# Fitting a minibinder to a Lactobacillales glycosyltransferase

How do you cover a greasy patch of protein while satisfying the polar groups all around it? That was the problem posed by our target, a glycosyltransferase from Lactobacillales. Its helices offered leucine and isoleucine beside charged glutamates, and its loops added aromatic rings and backbone groups able to form hydrogen bonds.

The target sequence: DKTYKMDLHKKIKKVAYIGPDESYKGFFEFLKLKEIFDESEFFEFHTYGYQPKRVISGVSQHGKYNLNNIEDVYENIDILIVPSLWKETYGLVTIEALSYHKYVFVSENVGSKDLFNDYFIFKDVVELKRKMN

The starting minibinder, 92 residues long: MRRPIFLVFRALRYALRRVSNGSLYRRFYRRLARIRRRFRRGDDKPDEVLSDLIKLVSSVIEEIKDENEEIREILRRILRIARRLRRRLRRQ

Here is the predicted structure of the unmutated complex.
Amino acid sequence: DKTYKMDLHKKIKKVAYIGPDESYKGFFEFLKLKEIFDESEFFEFHTYGYQPKRVISGVSQHGKYNLNNIEDVYENIDILIVPSLWKETYGLVTIEALSYHKYVFVSENVGSKDLFNDYFIFKDVVELKRKMN
Amino acid sequence: MRRPIFLVFRALRYALRRVSNGSLYRRFYRRLARIRRRFRRGDDKPDEVLSDLIKLVSSVIEEIKDENEEIREILRRILRIARRLRRRLRRQ
């Protein structure tokens, strides 16, 4: 399956987290991913789905969205990270992103991981960083 | 197109399990299982499968109108996804 690797022809790739700013959804794992990238000139980090409470260096926080503007969310990202720590069977964001032809990486804790090529499944953000390079 | 469609099946199954009306749940689950079986066997084309799923989801939304607004919103998102996938397929 030739779709098991990323093939993005953009210099700057927009990497996104969509969800609440809560631990169980992996919000802090996403922030850790941003921190362990060595000032990459190839990736921008974006978040959606919660009300920003403070500035987070190196992260563009876009706030909440709704069905009226959800299309803009997906049109403006290239890669979705679903870093959930466990339990919730799916984020609907996974399916939505795929319907917009976006690349999606899911943690090994996501219930739908059995439908993903191993390249797009990660155990931790160190592994994810390695796969994204 | 098979992976996104299987993901829709899983999202629907999860949403249906949260419906509080057991009789309604069993009826729609049987319909979902039939559609999935035909798709897995290759009996129906992806476009036909998505059309059947859209009809199923629309019916569920109508029948649970007053029971659980949270589940209805989840189903509306699934309906939107299924419609988008069908549009993608028809443009190819």

All the structures and binding effects here were computed, not measured, and may be mistaken. The binder faced the target with helices 1 and 4, and a script made each candidate by swapping one binder residue in the best design so far.

## Ile81→Val

Let's begin on binder helix 4, where Ile81 rested against the target's Ile95 and Glu96. With valine there, the candidate was predicted to bind far better, and the swap was kept.

Valine touched the same partners. Over on helix 1, binder Leu7 reached target Phe116, while binder Arg10 traded its salt bridge with target Asp114 for contact with Gly111 and Ser112. Trimming one carbon may have let both helices settle differently.

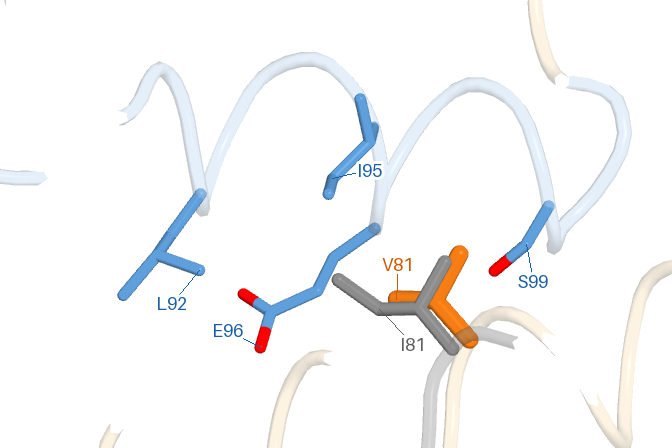
Ile81→Val beside target Leu92, Ile95, Glu96 and Ser99, with the old side chain gray, the new one orange and target residues blue. In every panel, a dashed line is a polar contact in that particular model; some don't hold up in repeat predictions, and the text doesn't count them.

## Arg88→Gln

Further along helix 4, Arg88 hydrogen-bonded to target His101 and the backbone of Leu98. Glutamine ranked about the same and was not adopted.

It held on to His101 and moved its backbone bond to target Ser99, suggesting that a neutral hydrogen-bonding group could do this job.

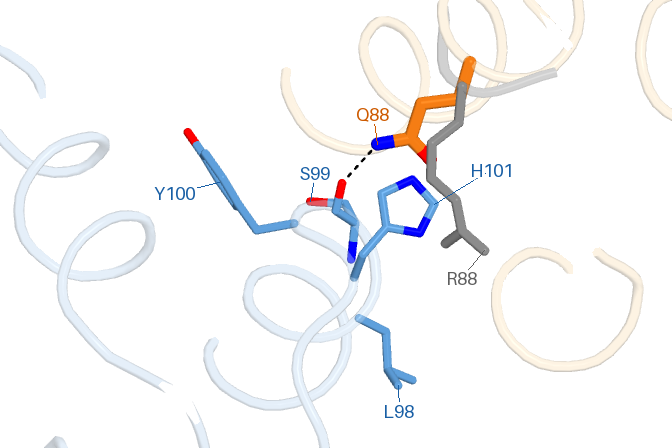
Arg88→Gln with target Leu98, Ser99, Tyr100 and His101.

## Arg18→Leu

On helix 1, Arg18 made a hydrogen bond to target Tyr90. Leucine was expected to reduce affinity sharply, so arginine stayed.

Leucine only grazed Tyr90, and binder Ile74 lost contact with target Leu92. A greasy side chain may have been poorly suited to this spot.

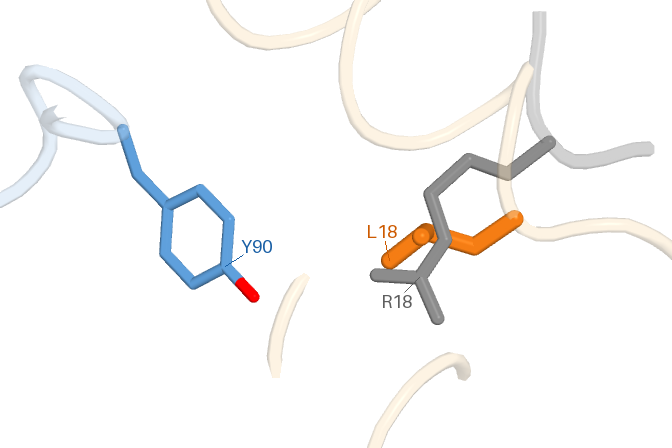
Arg18→Leu beside target Tyr90.

## Arg10→Thr

Arg10, also on helix 1, lay against target Gly111 and Ser112. The threonine candidate ranked far lower and was dropped.

Threonine touched target Tyr90 instead, and binder Arg18 lost its bond to that tyrosine. The short side chain probably could not span the distance that arginine had.

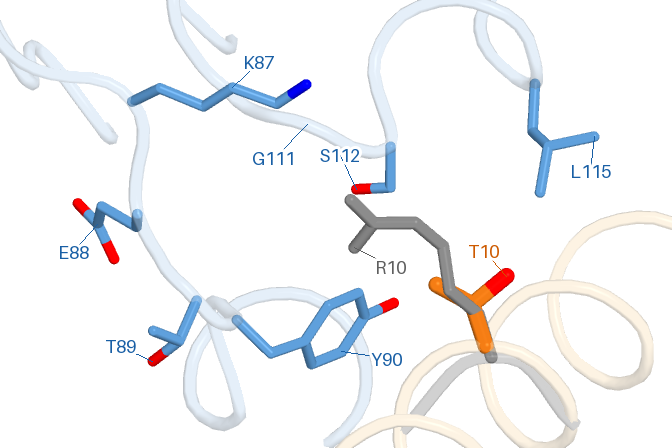
Arg10→Thr with target Lys87 through Tyr90, Gly111, Ser112 and Leu115.

## Glu73→Tyr

Glu73, on helix 4, had no lasting contact with the target. Swapping in tyrosine was predicted to stabilize the complex, and this became the best design so far.

The ring leaned on target Leu67, and binder Ala11 met target Tyr90. Covering more of a nonpolar leucine plausibly extended the interface.

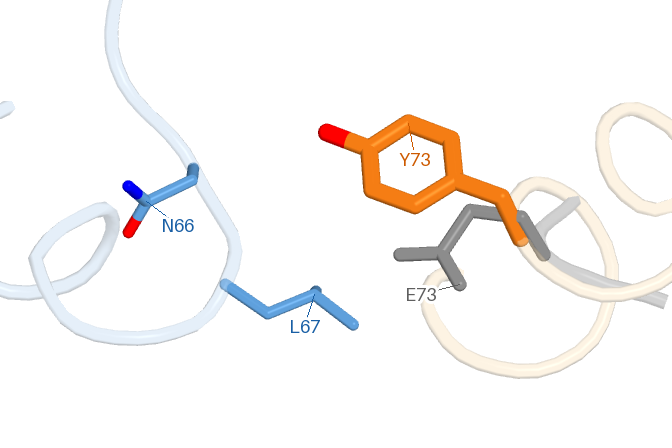
Glu73→Tyr near target Asn66 and Leu67.

## Ile74→Val

Next door, binder Ile74 nestled against target Tyr90 and Leu92. Valine outperformed it in silico and was carried forward alongside Val81 and Tyr73.

Both partners remained, and binder Pro4 now touched target Leu98. As at position 81, a smaller branched residue may have allowed a closer fit.

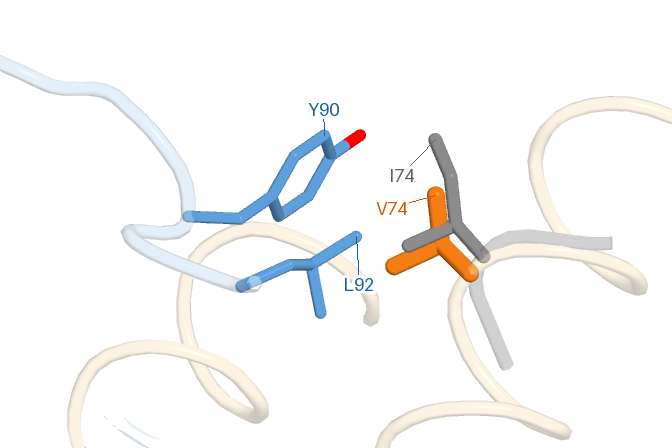
Ile74→Val with target Tyr90 and Leu92.

## Lys45→Thr

Lys45 sat in a binder loop, without a regular partner on the target. Threonine left predicted binding essentially unchanged and was not kept.

It found no partner either, which probably explains the indifference, although binder Arg3 and Pro4 lost touch with target Leu115 and Leu98, respectively.

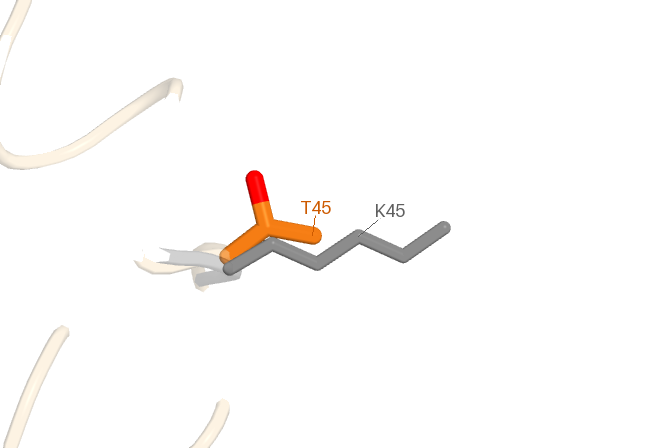
Lys45→Thr, with no target residue near enough to draw.

## Arg10→Asp

By now, binder Arg10 hydrogen-bonded to target Ser112 and the backbones of Glu88 and Thr89, despite the nearby positive charge of target Lys87. Aspartate was predicted to bind worse and was set aside.

It kept a bond to Ser112 but none to those backbones. Reversing the charge apparently could not make up for losing arginine's reach and hydrogen-bond donors.

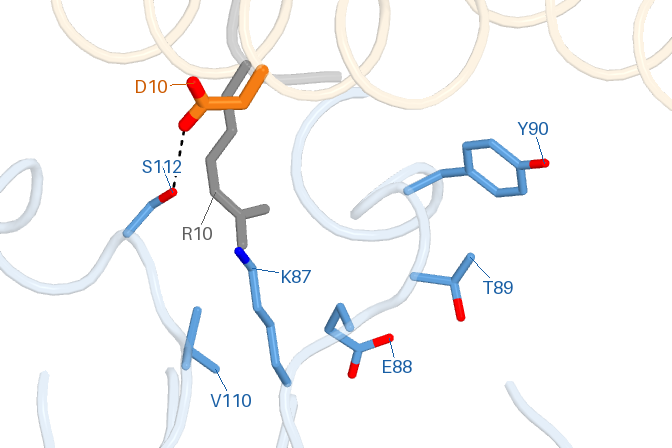
Arg10→Asp with target Lys87 through Tyr90, Val110 and Ser112.

## Leu7→Val

Leu7, on helix 1, sat among target Ile95, Leu115 and Phe116. Valine was predicted to destabilize the complex greatly, and leucine remained.

Valine missed Phe116, and binder Arg10 lost its bonds to the target backbone. This hydrophobic cluster seemed to need leucine's length, so shrinking a residue to valine was no general recipe.

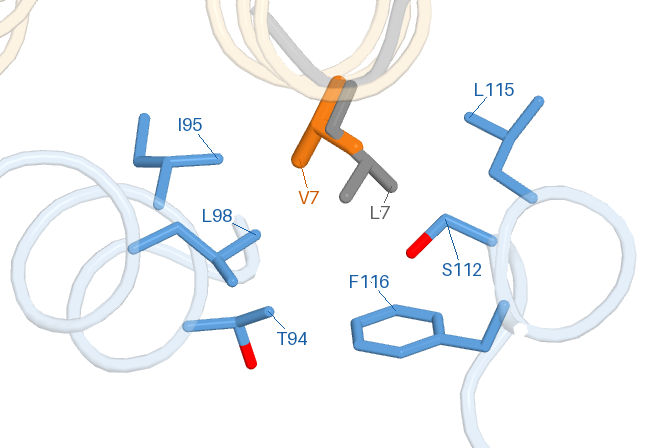
Leu7→Val among target residues including Ile95, Leu115 and Phe116.

## Val81→Gly

Back on helix 4, Val81 contacted target Ile95 and Glu96. The glycine candidate underperformed by a wide margin in silico and was discarded.

Glycine scarcely brushed target Ile95 and Ser99, and binder Leu7 let go of target Phe116. Removing the side chain likely left a cavity and may also have loosened the helix.

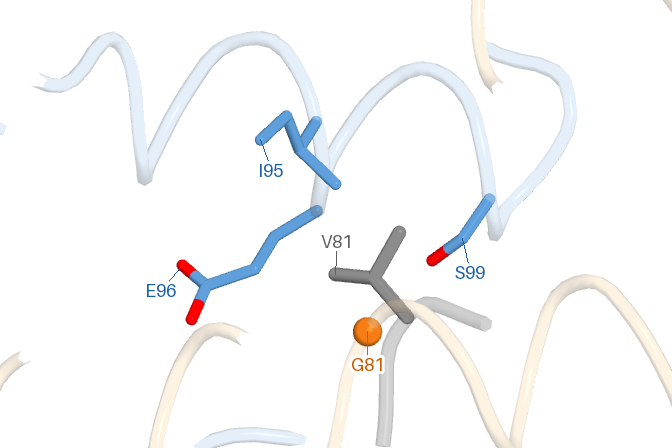
Val81→Gly with target Ile95, Glu96 and Ser99.

## Arg18→Lys

Binder Arg18, still hydrogen-bonded to target Tyr90, was next swapped for lysine. Expected affinity hardly moved, and arginine was retained.

Notice that lysine, like leucine earlier, made only glancing contact with Tyr90. The missing hydrogen bond alone therefore could not explain leucine's result; a long, positively charged side chain may have mattered more.

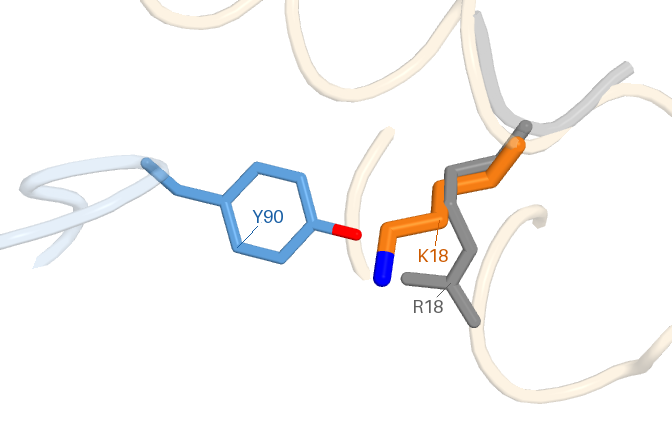
Arg18→Lys beside target Tyr90.

## Val81→Met

Another candidate put methionine in place of binder Val81, against target Ile95 and Glu96. It was predicted to bind far worse, so valine stayed.

Methionine added contact with target Ser99, but helix 1 rearranged its contacts, gaining some while binder Arg3, Pro4 and Leu7 lost target Leu115, Leu98 and Phe116, respectively. Taken together, the variants suggested a narrow size window, with glycine too small and isoleucine and methionine too large.

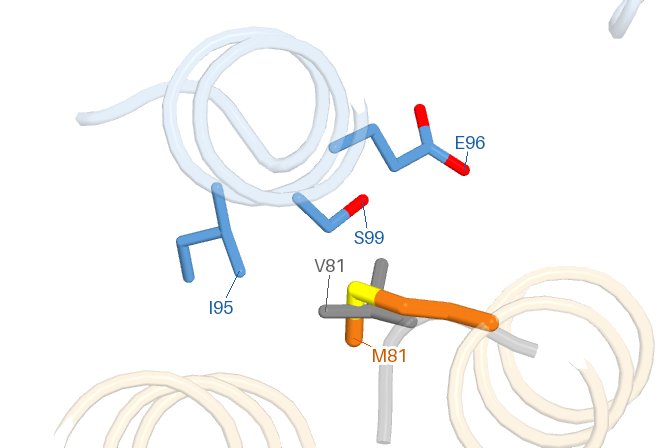
Val81→Met with target Ile95, Glu96 and Ser99.

## Arg84→Met

Arg84, on helix 4, lay along target Ser99 and Tyr100. Methionine ranked much lower and was rejected.

It touched the same residues, so local contacts did not explain the drop. Elsewhere, binder Pro4 and Leu7 parted from target Leu98 and Phe116, perhaps reflecting a shift of the whole binder.

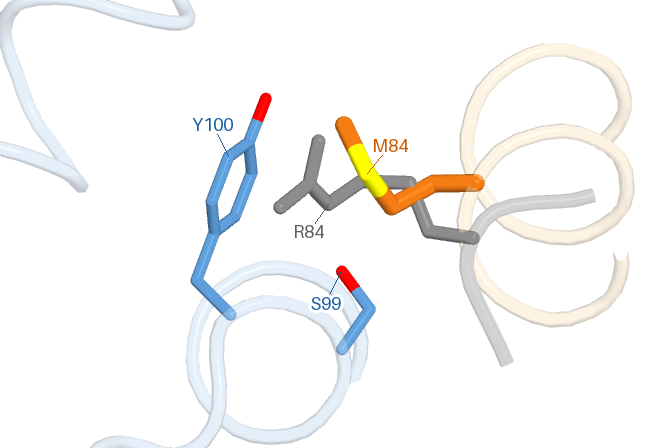
Arg84→Met beside target Ser99 and Tyr100.

## Phe6→Met

Phe6, on helix 1, pressed against target Leu115. A swap to methionine was expected to reduce affinity and went no further.

Methionine still reached Leu115, but binder Arg10 lost its bond to the target's Glu88 backbone and paired with Asp114. The rigid ring may have positioned the helix better than a flexible chain could.

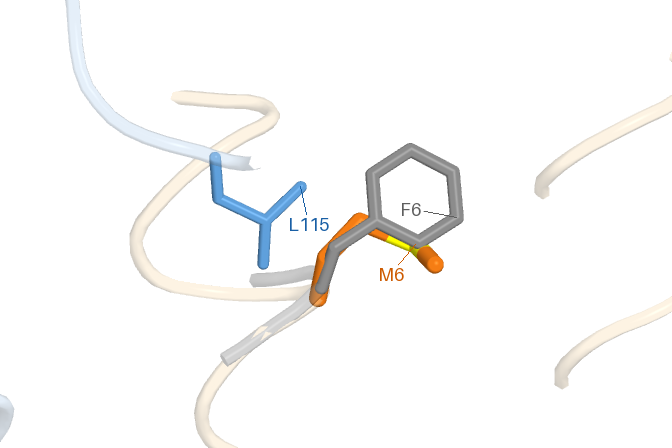
Phe6→Met beside target Leu115.

## Tyr14→Arg

Tyr14, on helix 1, hydrogen-bonded to target Lys87 and covered Thr89 and Tyr90. With arginine, the candidate ranked about level with the best design so far, which stayed in place.

Arginine kept contact with Tyr90 and bonded to the target backbone at Glu88 and Thr89, while binder Arg10 lost its Glu88 bond. Gains and losses may simply have cancelled.

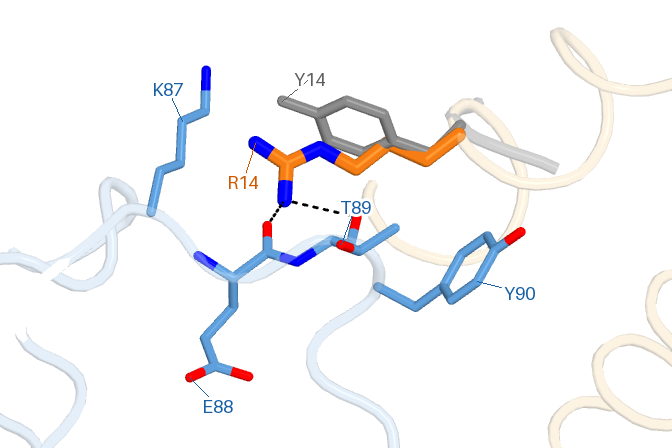
Tyr14→Arg with target Lys87, Glu88, Thr89 and Tyr90.

## Arg10→Glu

Here glutamate replaced binder Arg10, the partner of target Ser112 and the Glu88 and Thr89 backbones. The swap was predicted to destabilize the complex severely and was not kept.

Glutamate merely skimmed target Tyr90, from which binder Ala11 lost contact and binder Arg18 its hydrogen bond. Like threonine and aspartate, it lacked arginine's long reach and array of donors, a likely common cause. Aspartate may have suffered less because it still held Ser112.

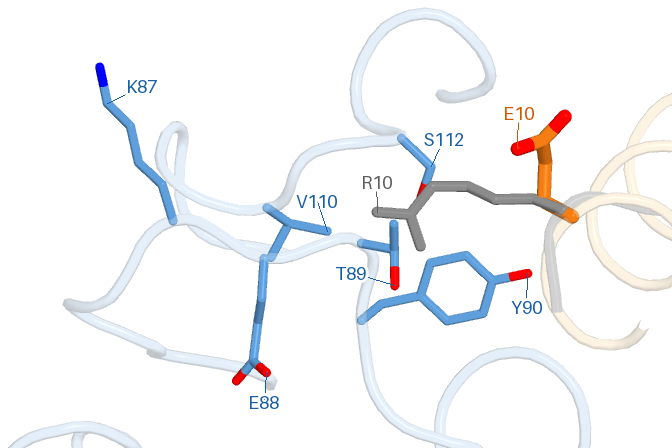
Arg10→Glu with target Lys87 through Tyr90, Val110 and Ser112.

## Tyr14→Phe

This swap removed the hydroxyl from binder Tyr14, which bonded to target Lys87 and rested on Thr89 and Tyr90. Predicted binding was much the same, and tyrosine stayed.

Phenylalanine preserved the ring contacts without the hydrogen bond, and binder Arg80 lost its salt bridge to target Glu71. Neither polar link appeared essential.

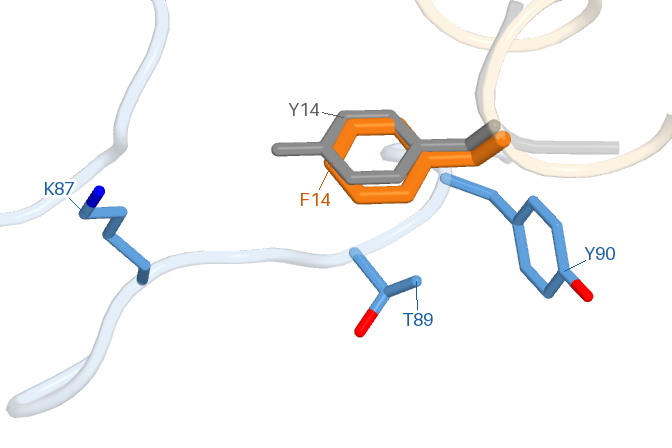
Tyr14→Phe with target Lys87, Thr89 and Tyr90.

## Ile81→Val, Glu73→Tyr and Ile74→Val together

The overall best design carried these three swaps, all on helix 4. It was predicted to bind far better than the start, with a confidently modelled interface.

Its sequence: MRRPIFLVFRALRYALRRVSNGSLYRRFYRRLARIRRRFRRGDDKPDEVLSDLIKLVSSVIEEIKDENEEIRYVLRRILRVARRLRRRLRRQ

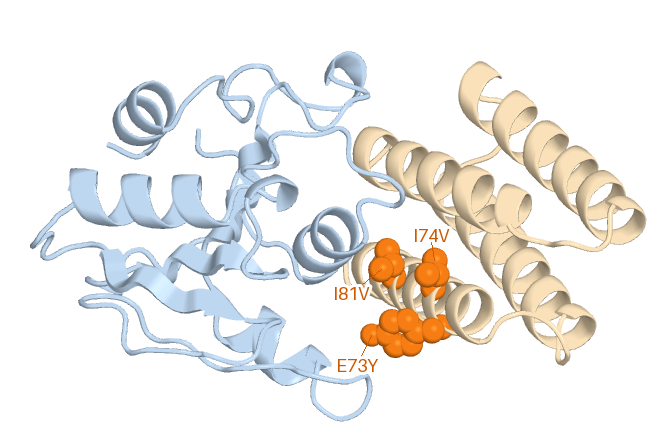
The final complex, with the target pale blue, the binder pale orange, and Glu73→Tyr, Ile74→Val and Ile81→Val as orange spheres.

So what did this target want? On binder helix 4, the predictions favored compact branched side chains: valine at 81 against target Ile95 and Glu96, and valine at 74 against target Tyr90 and Leu92. They also preferred tyrosine at 73 over target Leu67, and arginine at 84 beside target Ser99 and Tyr100.

On binder helix 1, they favored leucine at 7 in the target's hydrophobic cluster, phenylalanine at 6 on target Leu115, arginine at 10 bonding to the target's loops, and a positive side chain at 18. Binder positions 14, 45 and 88 tolerated the swaps tried.

The changes to avoid, by these predictions, were enlarging or removing the side chain of the binder's Val81, shortening Leu7, giving up the ring of Phe6, putting short or acidic residues at 10, and making Arg18 or Arg84 nonpolar.